# Side-chain substitutions in a minibinder against ribonuclease VapC

The target was the bacterial ribonuclease VapC, with this sequence: MPLFDTDVLIDILRGKAGAKEAVLKYSGMENLISVITYGEILFGMREHEDEKTLMFLNAFKTVGVEKETAEIALDIKRRSKGHSLELYDCLIAAIAIKRNIPLITRNKKHYPDKRVRVITPEY

The starting design was a 64-residue minibinder: GKEEKKKKKKEIEEAQDKAVEEFKKLRKEAKEKGDEEADLAARNFYFVSLLYYTDALQKLANAN

This is the structural model for those sequences.
């Protein structure tokens, strides 16, 4: 049951070679995205893309952010001294930690906390 | 050419729409029976289908 990061979904939406195969390789019984990833893609899509983008996003299960998730995200930021981590990346990492699931991303530098099991697909 | 690209795009879009409708039907049937295994199978069918069609459609759009 993997958590896919925003960059991997964007790569599929842009038709990047190998992205579909990578997502399929790491897919499981349920394939998750955070509500943060969902929102980032919605804010980045053009109006004529709405229906097709939503069809694609609805193939994933979207998981939310709760108060505990935000508290874990703060702990991640504080443990990651020397890194300039953004709130959204800390929240995504916190979801992966709380659910004890791997995070599939090509931006592994954004996830230095060792509690996050980062899988970096090659493509 | 242009006509073949337009025809292929329409075929992929129709397959996408059909996959969405089949997914909705399969999930409704699974929920009516309380069949969690069928519901999961419907979600996996949709996931794989939308991965392939989304990728194919975008790669077609990127051509030329």
């Amino acid at each position: 049951m993997p958590l896919f990061d925003t960059d991997v979904l964007i790569d599929i939406l842009r038709g990047k070679a190998g992205a579909k195969e990578a997502v399929l390789k790491y897919s499981g019984m349920e394939n998750l995205i955070s509500v943060i990833t969902y929102g980032e893609i919605l804010f980045g899509m053009r109006e004529h893309e709405d229906e097709k983008t939503l069809m694609f996003l609805n193939a994933f299960k979207t998981v939310g952010v709760e108060k505990e998730t935000a508290e874990i995200a703060l702990d991640i930021k504080r443990r990651s001294k020397g890194h300039s981590l953004e709130l959204y990346d800390c929240l995504i990492a916190a979801i992966a930690i709380k659910r004890n699931i791997p995070l599939i991303t090509r931006n592994k530098k954004h996830y230095p906390d060792k509690r996050v099991r980062v899988i970096t697909p090659e493509y | 050419g242009k006509e073949e690209k337009k025809k292929k795009k329409k075929e992929i879009e129709e397959a996408q729409d059909k996959a969405v409708e089949e997914f909705k039907k399969l999930r409704k049937e699974a929920k009516e029976k309380g069949d969690e295994e069928a519901d999961l199978a419907a979600r996996n069918f949709y996931f794989v289908s939308l991965l392939y069609y989304t990728d194919a459609l975008q790669k077609l759009a990127n051509a030329n």

The site included a largely nonpolar surface formed by target I12, L13, V23, L24, M55 and F56, bordered by charged residues such as K20, E30, E51 and K52. Binder helix 2 lay across this surface, while helix 1 met target E51, K52 and M55. All structures and outcomes here were computed from models of the interface, and none was measured. Each variant was made from the best design so far and compared with it, and substitutions always refer to the binder.

## Variant 1: Q58D

Q58D was predicted to destabilize the complex greatly. Binder Q58, late in helix 2, had rested against target L13, R14 and G15. The variant could not be placed reliably, so its contacts were unknown. A shorter, charged side chain may suit that spot poorly despite the nearby arginine.

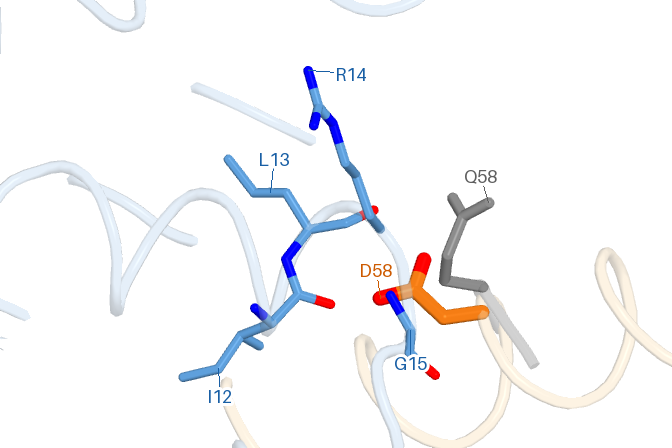
Q58D overlaid on the earlier pose near target L13, R14 and G15, with the old side chain gray, the new one orange and target residues blue. Only one of the repeated predictions is pictured each time, with dashes for its possible hydrogen bonds; the text goes by what most predictions agree on, which may be fewer bonds.

## Variant 2: Y46A, L50F and Q58V

With Y46A, L50F and Q58V in helix 2, the modelled interaction got weaker. The binder shifted, and its F50 reached target I12, L13, M55 and F56, where leucine had touched only M55. However, binder A46 lacked the tyrosine's hydrogen bond to the target M55 backbone, and V58 retained only target G15. Those losses may have outweighed the added packing.

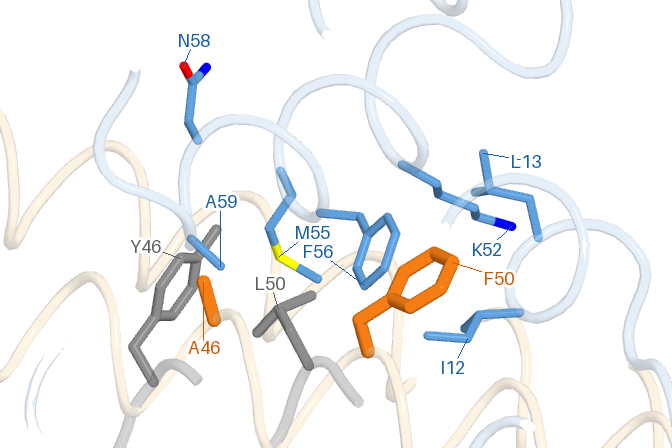
L50F and Y46A with target I12, L13, M55, F56 and A59.

## Variant 3: L51V, Y52W and K59S

The combination of L51V, Y52W and K59S scored far below the starting design. Binder L51 had nestled among target I12, K20, V23 and L24, with Y52 against target K20 and L24, and K59 against target G15. No dependable pose emerged, and no single substitution could be blamed.

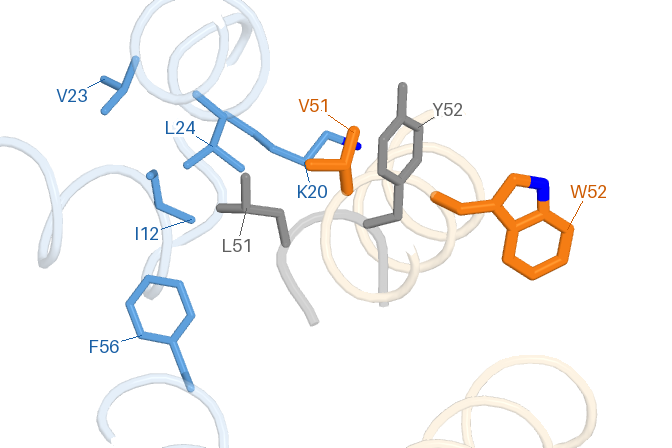
L51V and Y52W with target I12, K20, V23 and L24.

## Variant 4: N62V

N62V was expected to hurt binding. Near the end of helix 2, the asparagine had hydrogen-bonded to the backbone of target R14. Valine, whose side chain cannot form that bond, made no consistent contact, and binder Q58 also lost touch with R14. The polar link probably helped secure this end of the helix.

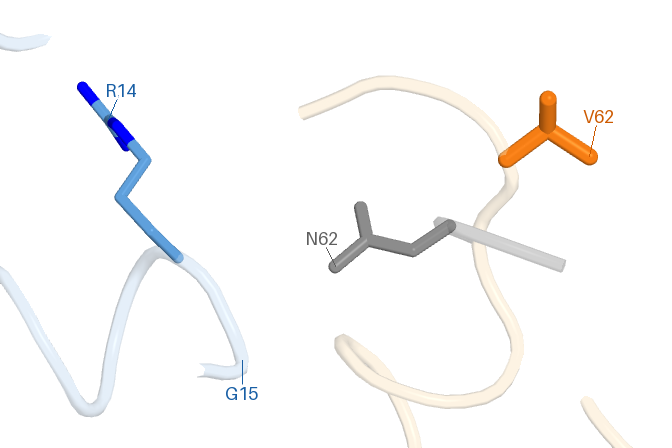
N62V beside target R14 and G15.

## Variant 5: L40K, Y46A and Q58K

Together, L40K, Y46A and Q58K were far inferior by the score. Binder L40 had leaned on target M29, Y46 had bonded to the target M55 backbone, and Q58 had lain beside target R14. Charge repulsion from R14 or the missing tyrosine ring could have contributed, but the pose was too uncertain to tell.

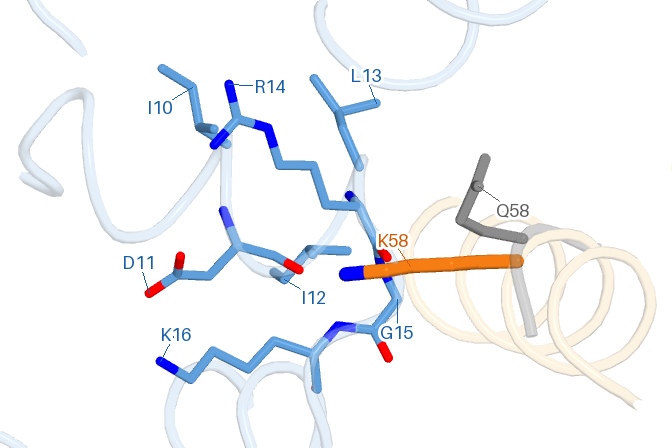
Q58K superimposed on the earlier pose near target L13, R14 and G15.

## Variant 6: T54F

T54F weakened the modelled interaction. In helix 2, the ring kept threonine's contact with target F56 and added L13. Other packing appeared along that helix, while binder E13 and V20 lost their contacts with target K52 and M55, respectively. This mixed exchange did not clearly explain the outcome.

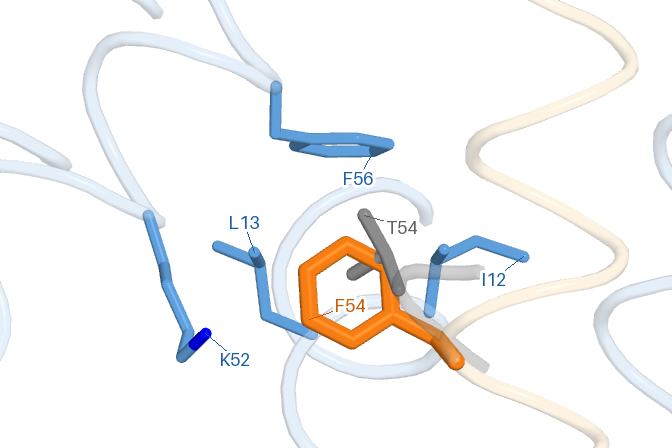
T54F with target I12, L13 and F56.

## Variant 7: N44V

N44V was predicted to be strongly destabilizing, and it left the binder's position unresolved. The asparagine in helix 2 had only grazed target G28 and M29, too little to explain so large an effect. Valine's branched side chain may have suited the helix or the adjacent target loop poorly.

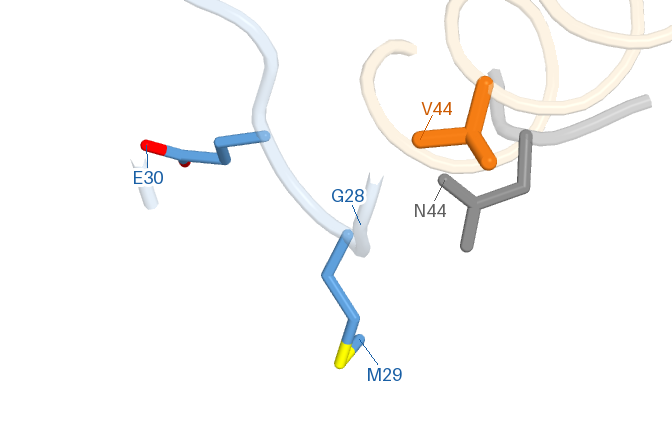
N44V beside target G28, M29 and E30.

## Variant 8: Q16D, L40E and L50E

Introducing Q16D, L40E and L50E made the modelled interaction much weaker. Binder Q16 had hydrogen-bonded to target K52, while L40 and L50 had rested on target M29 and M55. No trustworthy pose was found. Replacing nonpolar packing with carboxylates, which are costly to remove from water, was a plausible cause.

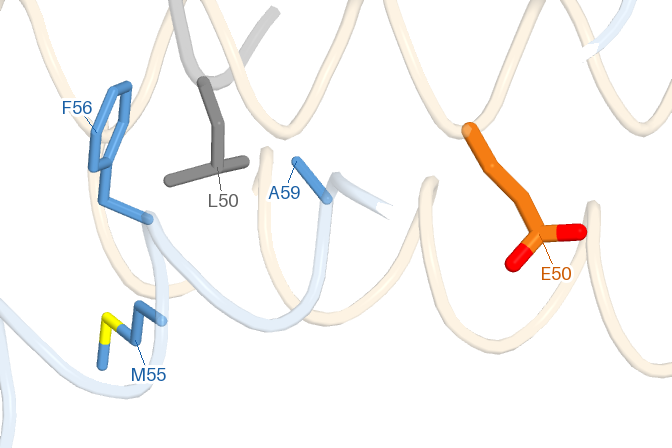
L50E overlaid on the earlier pose near target M55, F56 and A59.

## Variant 9: R43D, L51F and D55N

R43D, L51F and D55N together scored far below the starting design. Binder R43 had formed a salt bridge with target E30, L51 had occupied the nonpolar patch, and D55 had touched target K20. Charge reversal opposite E30 or crowding by the ring might have been responsible, though the model gave no reliable arrangement to inspect.

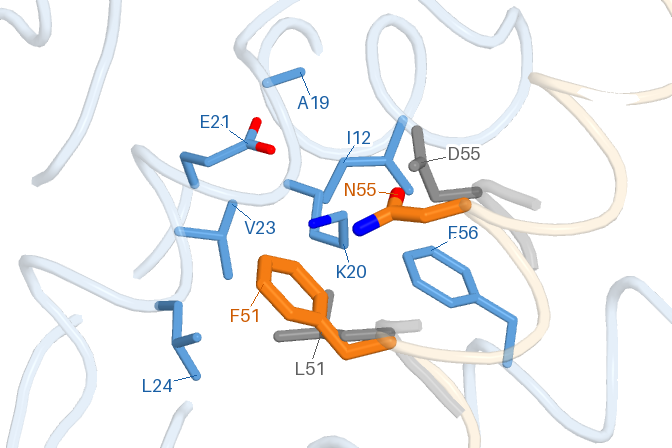
L51F and D55N placed on the earlier pose near target I12, K20, V23 and L24.

## Variant 10: L50Y

L50Y was predicted to stabilize the complex, and it became the best design so far. Leucine had touched only target M55, whereas tyrosine reached target I12, L13, K52 and F56. The pose shifted, bringing binder V20 from target M55 onto E51 and K52, and moving binder D17 away from the like charge of target E51. The larger ring probably filled this part of the site more fully.

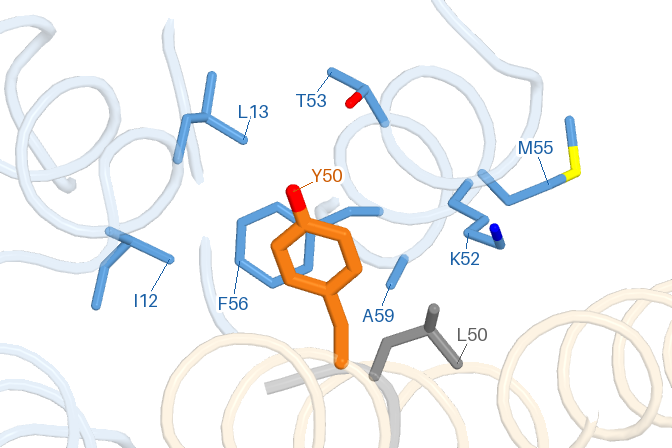
L50Y with target I12, L13, K52, M55 and F56.

## Variant 11: L40P

L40P was expected to hurt binding severely. In the shifted pose, binder L40 had lain against target E30, but the proline variant could not be positioned with confidence. Proline lacks a backbone amide hydrogen and may have distorted helix 2.

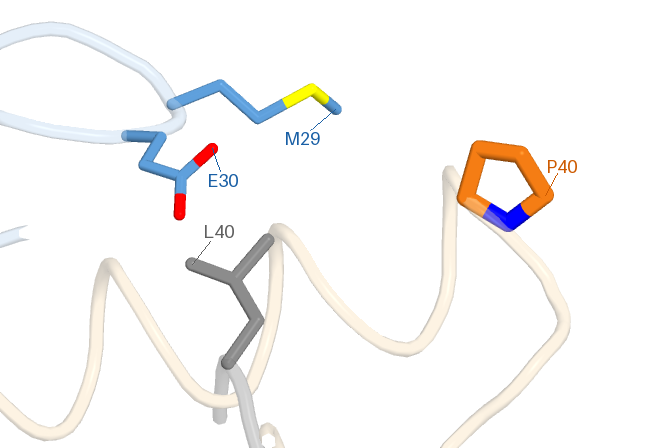
L40P overlaid on the earlier pose beside target M29 and E30.

## Variant 12: E13D

By the score, E13D was far inferior to the L50Y design, and its pose was uncertain. The glutamate in helix 1 had only brushed target K52, so contacts offered little explanation. Aspartate keeps the charge, but its shorter reach and lower helix preference may have mattered.

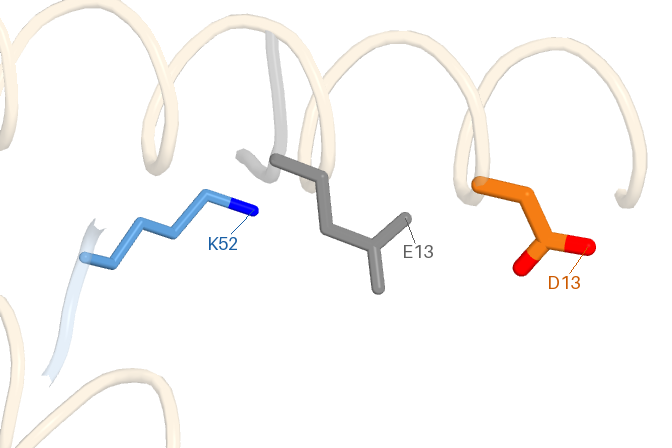
E13D superimposed on the earlier pose near target K52.

## Variant 13: L51K

The modelled interaction got much weaker with L51K. Binder L51 had been surrounded by target I12, K20, L24 and F56. No credible pose remained, probably because lysine brought a positive charge into a mostly nonpolar patch already bordered by a target lysine.

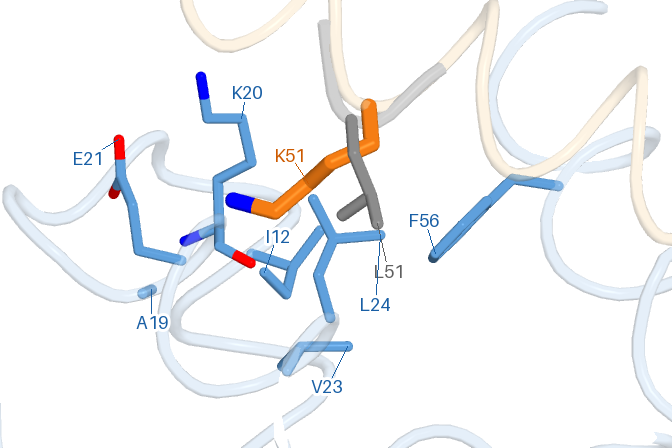
L51K placed on the earlier pose near target I12, K20, L24 and F56.

## Variant 14: Q16S, V20Y and Y50W

Combining Q16S, V20Y and Y50W was predicted to destabilize the complex sharply. All three original binder residues had pressed against target K52. Two larger rings might have overcrowded that area, but without a settled pose their effects could not be distinguished from that of the smaller serine.

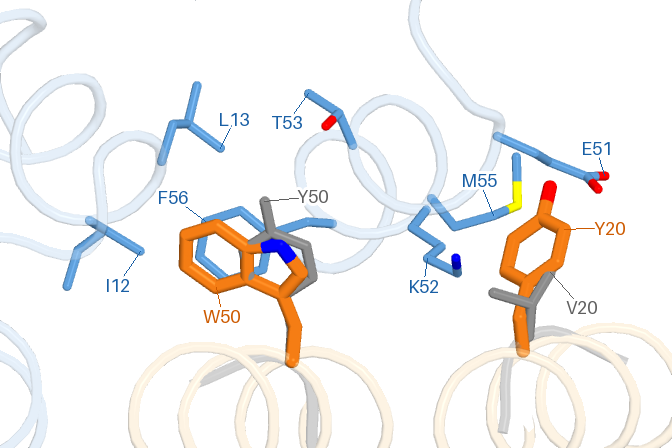
Y50W and V20Y overlaid on the earlier pose near target I12, E51, K52 and F56.

## Variant 15: K24H, R43W and Y46I

The variant carrying K24H, R43W and Y46I scored far below the best design so far. Binder K24 and R43 had formed salt bridges with target E51 and E30, and Y46 had hydrogen-bonded to the target K52 backbone. The new side chains were ill suited to keeping those links, which may explain why no reliable pose was obtained.

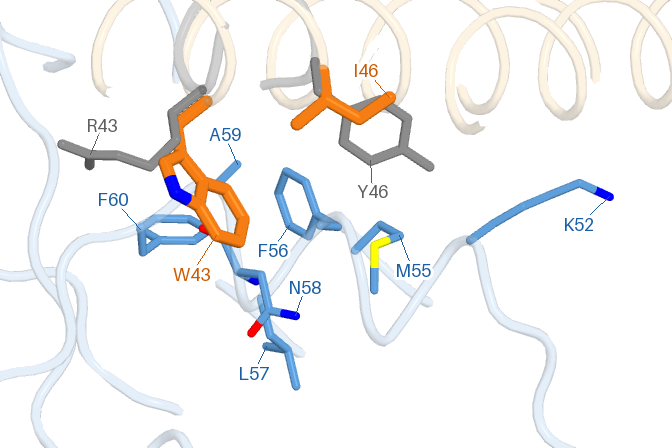
R43W and Y46I superimposed on the earlier pose near target K52, M55, F56 and A59.

## Variant 16: K24L, R27K and L51A

K24L, R27K and L51A together strengthened the modelled interaction, and all three were carried forward. In helix 1, binder L24 kept contact with target M55 but gave up the salt bridge to target E51, and K27 lost arginine's hydrogen bond to the target N58 backbone. Binder A51 still touched target I12, K20 and L24, but no longer F56.

Elsewhere, binder E13 gained a salt bridge with target K52, and binder E21 moved clear of the like-charged target E51, while binder R43 lost its bridge to target E30. With so many losses, the contacts did not readily account for the gain.

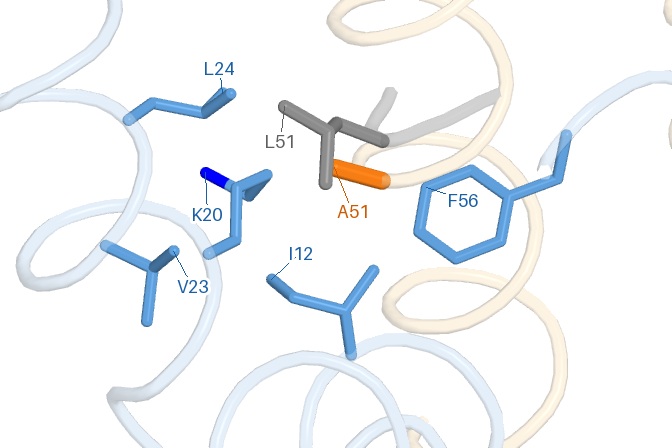
L51A with target I12, K20, L24 and F56.

## Variant 17: L24K, Y50F and A51L

With L24K, Y50F and A51L, the design was superior by the score and replaced variant 16. Binder K24 recovered its salt bridge with target E51, and L51 added target V23 and F56 to alanine's contacts. Binder F50 packed against the same residues as tyrosine, without the hydrogen bond to target T53. Binder R43 also regained its bridge to target E30. Fuller packing and restored charge pairs probably helped, although no substitution was isolated.

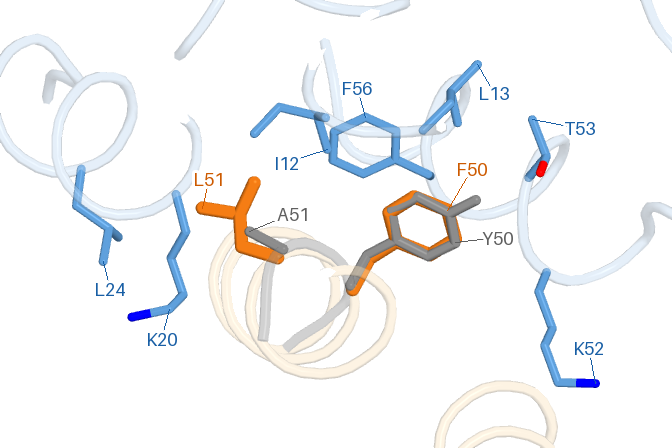
Y50F and A51L with target I12, L13, L24, T53 and F56.

## The resulting design

Variant 17 was the best design overall, with this sequence: GKEEKKKKKKEIEEAQDKAVEEFKKLKKEAKEKGDEEADLAARNFYFVSFLYYTDALQKLANAN

Because positions 24 and 51 had reverted, it differed from the start only by R27K and L50F. It scored far above the starting design, and its interface was predicted with confidence.

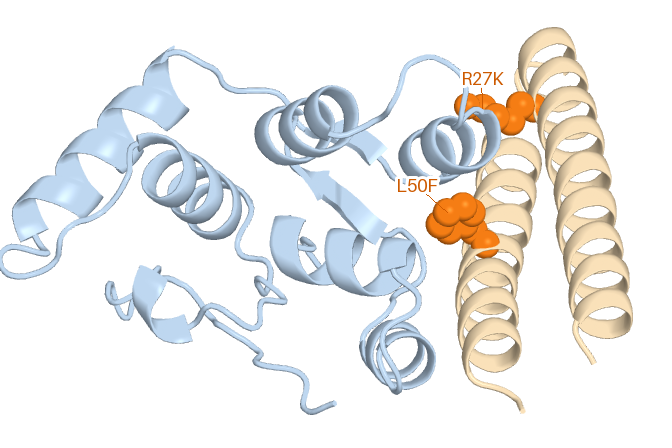
The final complex, with the target pale blue, the binder pale orange and the side chains that differ from the start as orange spheres.

## What VapC wants from a binder

The predictions favored a nonpolar core on binder helix 2, with F47, F50 and L51 covering target I12, L13, V23, L24 and F56. The clearest lesson was an aromatic ring at position 50: tyrosine improved on leucine by itself, and phenylalanine served in the final design. Position 51 suited leucine and tolerated alanine in one combination.

Around that core, the favored design paired binder E13 and D17 with target K52, binder K24 with target E51, binder R43 with target E30, and binder D55 with target K20. Binder Y46, N44 and T54 supplied hydrogen bonds to the target backbone.

Single substitutions argued against lysine at binder position 51, proline at 40, phenylalanine at 54, valine at 44 or 62, and aspartate at 13 or 58. Even lightly contacting positions proved sensitive in these models, and additional contacts did not always bring stronger predicted binding.